The target is a Crp/Fnr family transcriptional regulator from Oceanirhabdus.

Target sequence: MQSIKAFNGITEKSKKAILKIAKARLYERDKTLFFEKDQINKFYAILSGKVSMARYSGWGQKRIFFILGEGDLINEVVFDELPVSVMCEVFEEAVILEFNKEEFLAIMEKDFSLTLNIINSIGKKQRRLYRQLKNTVPIRMDKKLAAKLWKLSRDYGVSKGDWRLIDLKITVTYLSYMLGSSRETISRAMKVLLSEGVIKWEDKSLFVHEKSLLKYYRD

Starting binder sequence: MSISDPEFSLEELARALIAMERGDDSSSDSDSPEERVKRRIVRILADFFKAFLGDLLRDLLRQ

Predicted structure:
């Protein structure tokens, strides 16, 4: 069943009102719905596709806070009338409903089920942010690589004593795609892990010491 | 001439879905970029419209 959770359990009168005020638009991948600090008087609901809620640093590095998809809301904090604090970019081609905040608020005022759904959507995002606060310091690439190799050894690995052979033809290039970094950065991270003794090459195959690698990631 | 934003009211899209399901063939007469986008959106959202609107969808057409 394809439905937007924010519209579950609302009245027929609310459905008619939404039908009258909502606009839909198709967004191609990589289009921007809004930039950080834009003054937006709308909020949105995703009917199809995905968007990223993200921020670019002054150095041009992108940090994604959420990927949102079908049934998710965007900018439901619009009622505080502050500029948006993060940008929204289309991650996969998307069909998105747009609502003027005052018109939608009028519907919410008359339908508490709708209001509660909006509150729950905000609460869900708040809980996701609390979970993310553990990582207030950027994670080093060698630690990201360690976590990735550990998971690959679990998913595709074969035990060889205290070591696991990653039984998958992986390359520095593939790891760079998986981790969103340059080949040079991945290569440097690989050298760190090799020097720590938590991974090794043997006959062009990559082995991981599962326990040490996990401990390295955690520290 | 500049192509305008492909933005449609939800009501307009619901009517388009009903026309498509009746077998009204509009593909030859309105092949503008905007009409192609509208039809694509309608196909993507068909299940949503049926689930969200239900009986209201038919009432919209009869009005």
């Amino acid at each position: 069943m394809q439905s937007i959770k924010a519209f579950n359990g609302i009245t027929e009168k609310s459905k008619k009102a939404i039908l009258k005020i909502a606009k839909a638009r198709l967004y191609e991948r990589d289009k921007t719905l809004f930039f950080e600090k834009d003054q937006i008087n709308k909020f949105y609901a995703i009917l199809s596709g995905k968007v990223s809620m993200a921020r670019y640093s002054g150095w041009g590095q992108k940090r994604i806070f959420f990927i949102l998809g079908e049934g998710d809301l965007i900018n439901e904090v619009v009622f505080d009338e502050l500029p948006v604090s993060v940008m929204c970019e289309v991650f996969e081609e998307a069909v998105i409903l747009e609502f003027n905040k005052e018109e939608f608020l009028a519907i919410m005022e008359k339908d508490f089920s709708l209001t509660l759904n909006i509150i729950n959507s905000i609460g869900k995002k708040q809980r996701r942010l609390y979970r993310q606060l553990k990582n207030t310091v950027p994670i080093r690439m060698d630690k990201k690589l360690a976590a990735k190799l550990w998971k690959l050894s679990r998913d595709y690995g074969v035990s060889k004593g205290d070591w696991r052979l990653i039984d998958l033809k992986i390359t520095v290039t593939y790891l760079s795609y998986m981790l969103g970094s340059s080949r040079e950065t991945i290569s440097r991270a690989m050298k760190v892990l090799l020097s720590e003794g938590v991974i090794k090459w043997e006959d062009k195959s990559l082995f991981v010491h599962e326990k040490s690698l996990l401990k390295y990631y955690r520290d | 001439m500049s192509i305008s934003d492909p933005e449609f009211s939800l009501e307009e899209l619901a009517r388009a879905l009903i026309a498509m399901e009746r077998g009204d063939d509009s593909s030859s007469d309105s092949d503008s970029p905007e009409e192609r986008v509208k039809r694509r959106i309608v196909r993507i959202l068909a299940d949503f419209f049926k689930a969200f609107l239900g009986d209201l969808l038919r009432d919209l057409l009869r009005q």

Every structure and binding effect described here is computed rather than measured.

Problem: What does I41W, in the binder's second helix, do to the starting design?

Solution: Predicted affinity falls sharply. Binder Ile41 rests against target Leu26 and Val95, whereas the tryptophan design cannot be placed reliably on the target. The indole is probably too bulky for this spot. The starting sequence remains the working design.

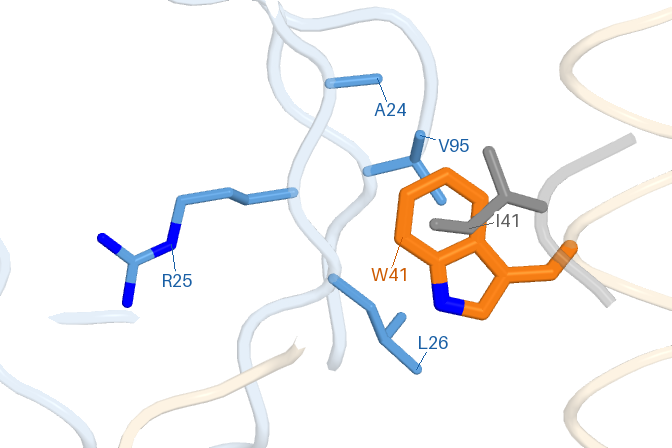
I41W beside target Ala24, Arg25, Leu26 and Val95, with the old side chain gray, the new one orange and target residues blue. Dashes in these pictures mark polar contacts in a single prediction; the text follows the consensus of the predictions, so the two can differ.

Problem: How does D5M+L10M+E11M+F52I fare, spanning the binder's opening loop and first two helices?

Solution: Computed binding goes down steeply. Binder Met5 stays against target Arg25 and adds a backbone hydrogen bond. However, binder Met10 keeps only target Leu19, losing leucine's packing with Ala22 and Leu97 and its backbone bond to Ala22. Binder Met11 lets go of target Leu19, and binder Ile52 trades target Phe7, Lys15 and Ile18 for Leu19. These losses plausibly add up.

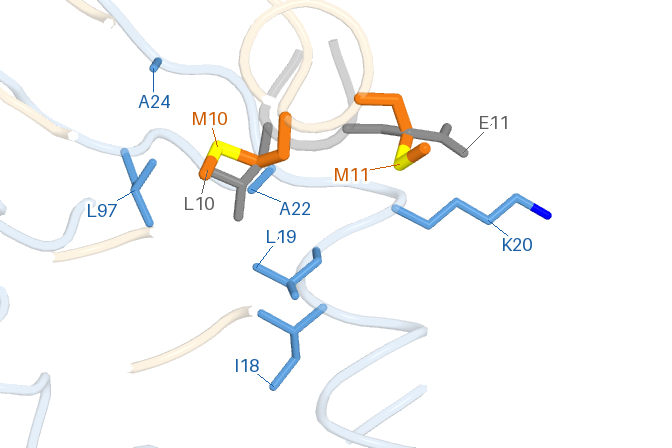
L10M+E11M near target Leu19, Lys20, Ala22 and Leu97.

Problem: What follows from F48L, which puts a smaller hydrophobic side chain in the second helix?

Solution: The design underperforms in silico. Binder Phe48 lies against target Ile4 and Leu47, while leucine only grazes target Ser48 and Glu70. The binder shifts, bringing its Arg40 onto target Leu26 but breaking, among other contacts, the backbone bond between its Leu10 and target Ala22. The ring appears to help seat the whole binder.

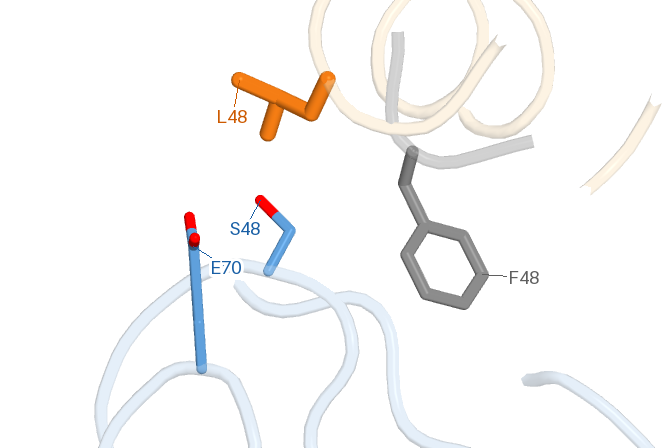
F48L in superimposed designs, with target Ser48 and Glu70.

Problem: Suppose the binder gains hydroxyl groups and a third-helix ring through F8Y+E11S+F48Y+L60F. What happens?

Solution: Predicted affinity falls a long way, and no dependable binding arrangement emerges. In the working design, binder Phe8 bonds to the backbone of target Ala24, binder Glu11 and Leu60 touch target Leu19, and binder Phe48 covers target Ile4 and Leu47. A hydroxyl may suit that last, nonpolar patch poorly, though its effect is not isolated.

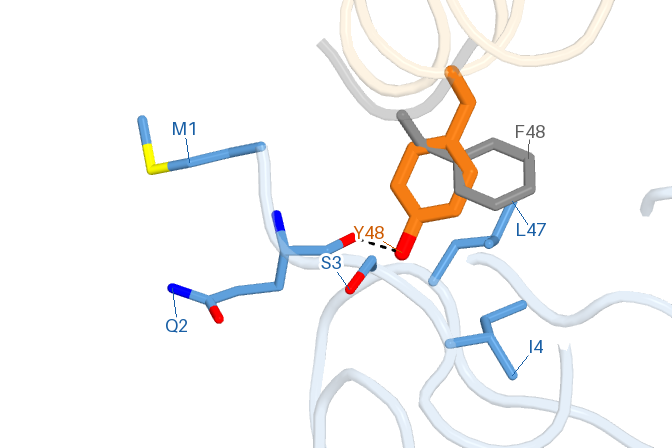
F48Y beside target Met1, Gln2, Ser3, Ile4 and Leu47.

Problem: What is the effect of S28G, in the loop between the binder's first two helices?

Solution: Computed binding is essentially unchanged. Neither serine nor glycine makes lasting contact with the target, which likely explains the indifference. The working design keeps Ser28.

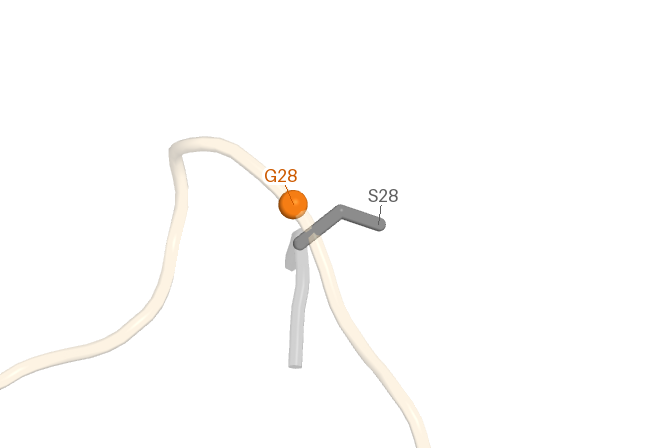
S28G, with no target residue near enough to draw.

Problem: L45I moves a side-chain branch closer to the backbone of the second helix. How does this compare?

Solution: Predicted affinity rises, and L45I enters the working design. Like leucine, binder Ile45 nestles against target Leu47 and Val95, while binder Ala51 gains contact with target Met1. Isoleucine may fit this hydrophobic surface more snugly, although its unchanged partners do not reveal why.

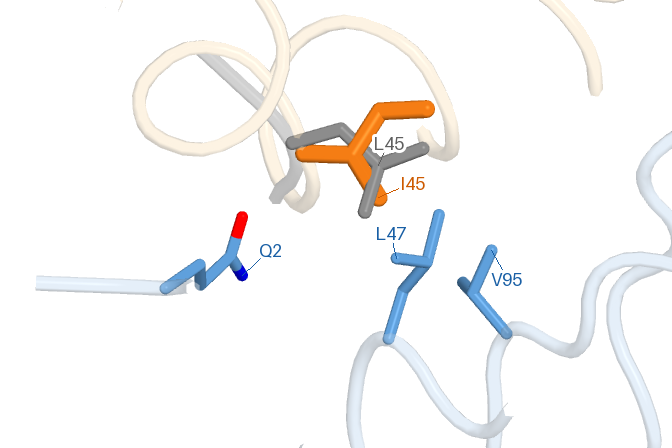
L45I with target Gln2, Leu47 and Val95.

Problem: What does an extra methyl group do in the binder's opening loop, through S4T?

Solution: Predicted affinity holds about level, and the mutation is not kept. Neither residue engages the target steadily. A salt bridge between binder Glu7 and target Lys23 disappears, suggesting that this pairing contributes little.

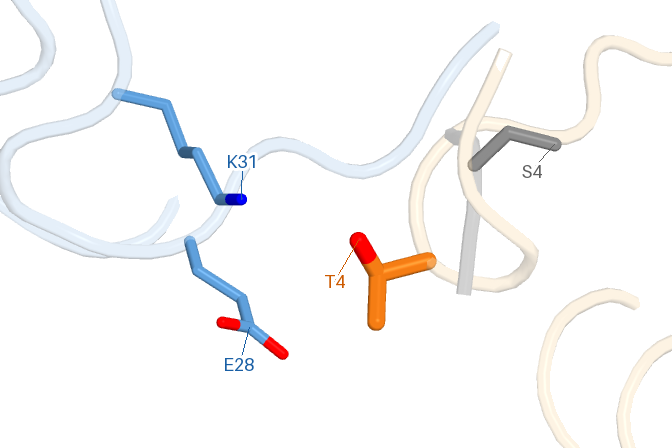
S4T in superimposed designs, with target Glu28 and Lys31.

Problem: How does the first helix respond to the aromatic ring of L10F?

Solution: Computed binding goes down heavily. Binder Leu10 fits among target Leu19, Ala22 and Leu97 and shares a backbone hydrogen bond with Ala22. With phenylalanine, the binder's placement becomes uncertain. The ring may be too large to fit while that bond stays in reach.

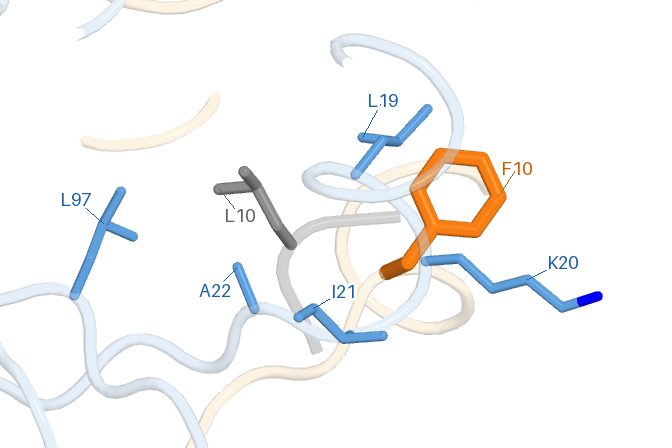
L10F overlaid on the working design, near target Leu19, Ala22 and Leu97.

Problem: And M1H, at the binder's amino terminus?

Solution: The design performs about the same in silico, so binder Met1 stays. Its backbone hydrogen bond to target Glu28 is lost, and histidine finds no stable partner. That terminal contact seems dispensable.

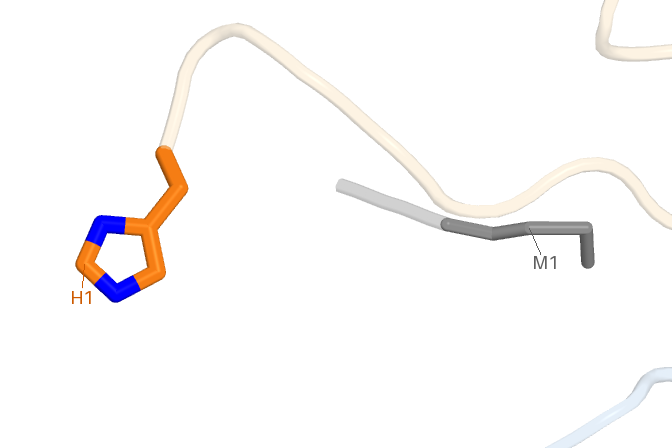
M1H in superimposed designs, with no target residue within drawing range.

Problem: What happens when F52R places a positive charge in the second helix?

Solution: There is a large fall in predicted affinity. Binder Phe52 sits against target Phe7, Lys15 and Ile18, while the arginine design yields no trustworthy complex. A charged group probably suits this largely nonpolar site badly, particularly beside a lysine.

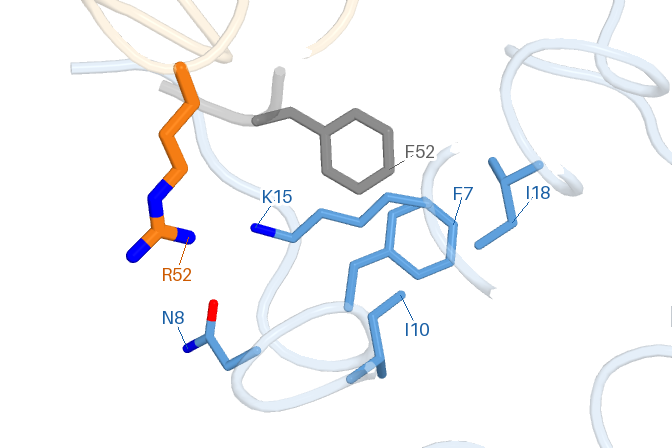
F52R overlaid on the working design, near target Phe7, Ile10, Lys15 and Ile18.

Problem: What about the opposite charge, F52D?

Solution: This also underperforms badly in silico. Binder Asp52 holds none of the ring's contacts. The binder shifts, making new contacts such as its Phe49 with target Leu47, but its Ile45 leaves target Val95. Since both charges fare poorly, the loss of hydrophobic packing is the likelier common cause.

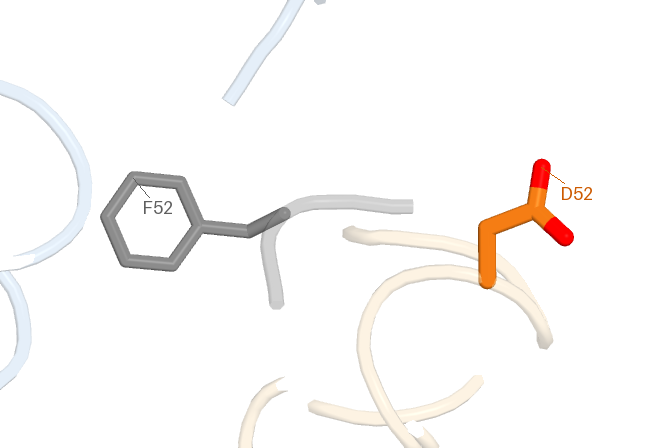
F52D in superimposed designs, with no target residue close enough to show.

Problem: Where does F8P+L10M+D47K+L53M lead, altering the opening loop and first two helices?

Solution: Computed binding goes far down, with no well-defined complex. Proline lacks an amide hydrogen and restricts the backbone, so it could disrupt the bond from binder Phe8 to target Ala24. Yet binder Leu10 and Leu53, both against target Leu19, also change, as does binder Asp47, which skims target Gln2. The blame cannot be apportioned.

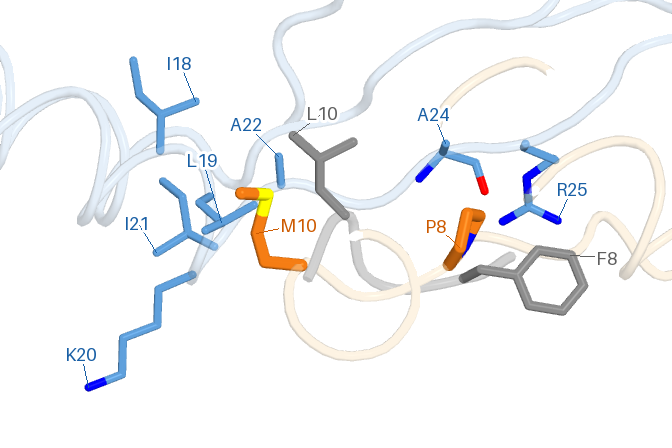
F8P+L10M overlaid on the working design, near target Leu19, Ala22, Ala24 and Arg25.

Problem: How does F48L behave now that the binder carries Ile45?

Solution: Predicted affinity falls again. Binder Leu48 retains target Leu47 but loses phenylalanine's contacts with target Gln2 and Ile4, including a backbone hydrogen bond to Gln2. The binder moves, and its Leu10 again loses the bond to target Ala22, supporting a positioning role for the ring.

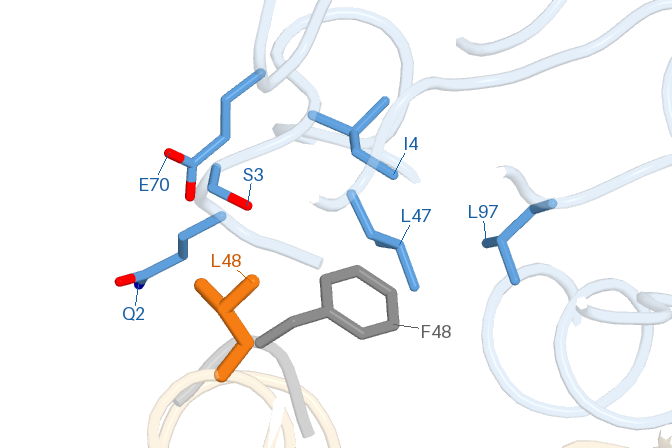
F48L among target Gln2, Ile4, Leu47 and Leu97.

Problem: What results from F8L+L10V+R40E+F52A, which shrinks hydrophobic side chains and reverses a second-helix charge?

Solution: The design greatly underperforms in silico and has no reliable docking position. Binder Arg40 forms a salt bridge with target Glu93, which glutamate would be expected to repel. Shrinking binder Leu10 and Phe52 probably also leaves gaps around target Leu97 and Phe7, respectively. Any of these could contribute.

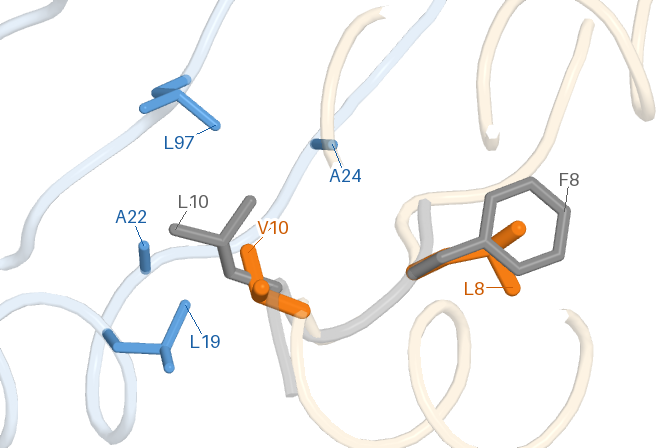
F8L+L10V with target Leu19, Ala22, Ala24 and Leu97.

Problem: How does D47P+A51R+L53F+L56Q fare, across the second and third helices?

Solution: Computed binding goes up, and the working design takes all four mutations. Binder Arg51 keeps alanine's contact with target Met1 and also reaches Ser3. Binder Phe53 spans target Lys15 and Leu19, where leucine meets only Leu19. Elsewhere, binder Glu11 gains a salt bridge with target Lys20, and binder Phe52 adds target Ile10.

Meanwhile, binder Pro47 drops a faint contact with target Gln2, and binder Gln56 merely brushes target Glu12 instead of resting on Lys15 and Lys16. Broader coverage by the larger side chains plausibly outweighs these losses and proline's usual cost in a helix, but no single mutation can be credited.

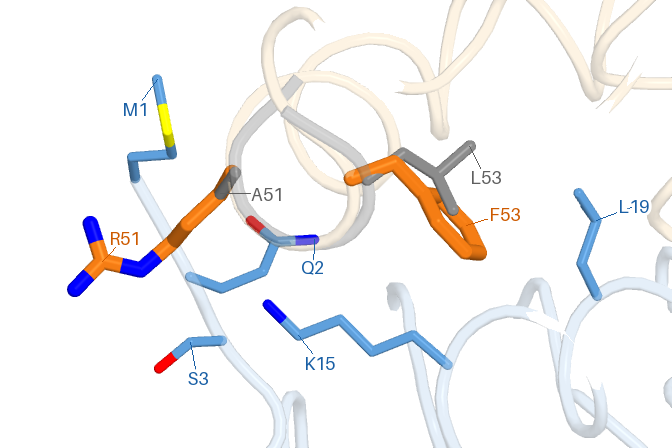
A51R+L53F with target Met1, Ser3, Lys15 and Leu19.

Problem: What does F8Q+L10I+K50F+F52I do, in the opening loop and first two helices?

Solution: Predicted affinity falls steeply, leaving the binder's position unresolved. Binder Lys50 has no lasting target contact to lose, and binder Phe8 engages through its backbone. Suspicion therefore leans toward the isoleucines, which may not reproduce the fit of binder Leu10 around target Ala22, or of binder Phe52 against target Phe7, Ile10, Lys15 and Ile18.

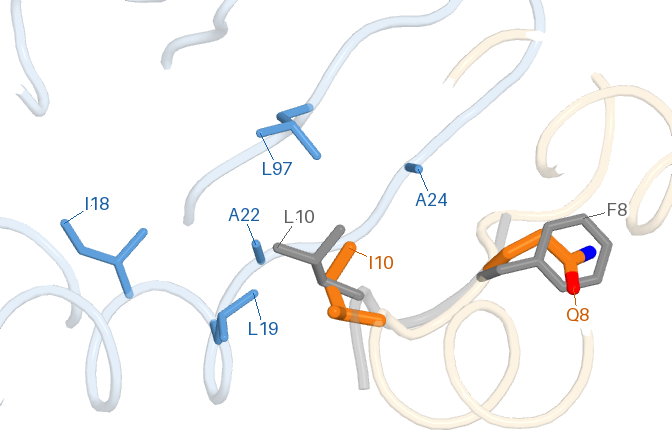
F8Q+L10I near target Leu19, Ala22, Ala24 and Leu97.

Problem: What comes of F8L+Q56Y+L57I+L61W, mostly in the third helix?

Solution: The design underperforms in silico by a wide margin and is set aside. Binder Leu8 preserves the backbone bond to target Ala24, and binder Tyr56 gains packing against target Lys16 and Leu19. However, binder Ile57 and Trp61 lose their predecessors' contacts with target Leu19. Binder Glu11 loses its salt bridge to target Lys20, binder Leu60 leaves target Lys16, and binder Asp5 approaches the like-charged target Glu28. Together, these costs may exceed the gains.

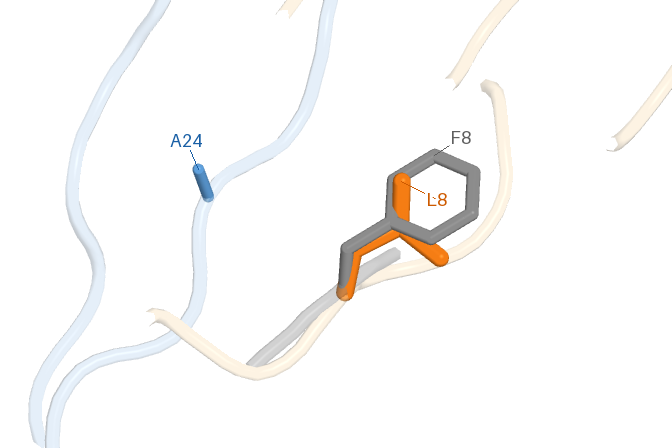
F8L beside target Ala24.

The best design overall carries L45I+D47P+A51R+L53F+L56Q and far outperforms the start in silico, with a confidently predicted interface.

Final binder sequence: MSISDPEFSLEELARALIAMERGDDSSSDSDSPEERVKRRIVRIIAPFFKRFFGDQLRDLLRQ

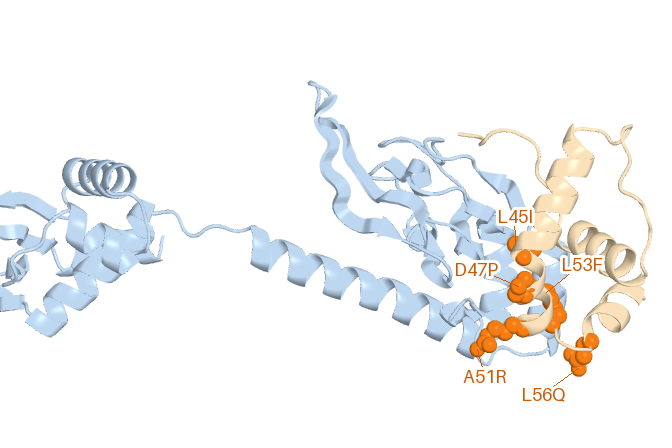
The final complex, with the target pale blue, the binder pale orange and side chains that differ from the start as orange spheres.

For this target, the predictions favor closely fitted hydrophobic side chains along the binder's second helix. Binder Val37, Ile41, Ile44 and Ile45 cover the strand surface of target Leu26, Leu47 and Val95, with isoleucine preferred over leucine at 45. Phenylalanine is favored at binder position 48, against target Ile4 and Leu47, and at binder position 52, against target Phe7, Ile10, Lys15 and Ile18. Binder Leu10 supplies another anchor among target Leu19, Ala22 and Leu97, alongside backbone bonds from binder positions 8 and 10 to target Ala24 and Ala22.

Around this core, the best model pairs binder Glu7, Glu11 and Arg40 with target Arg25, Lys20 and Glu93, respectively. Binder Arg51 and Phe53 extend the packing, though they are supported only as part of a group. The mutations tried at binder loop positions 1, 4 and 28 make little computed difference. The predictions argue against tryptophan at binder position 41, phenylalanine at 10, leucine at 48 and either charge at 52.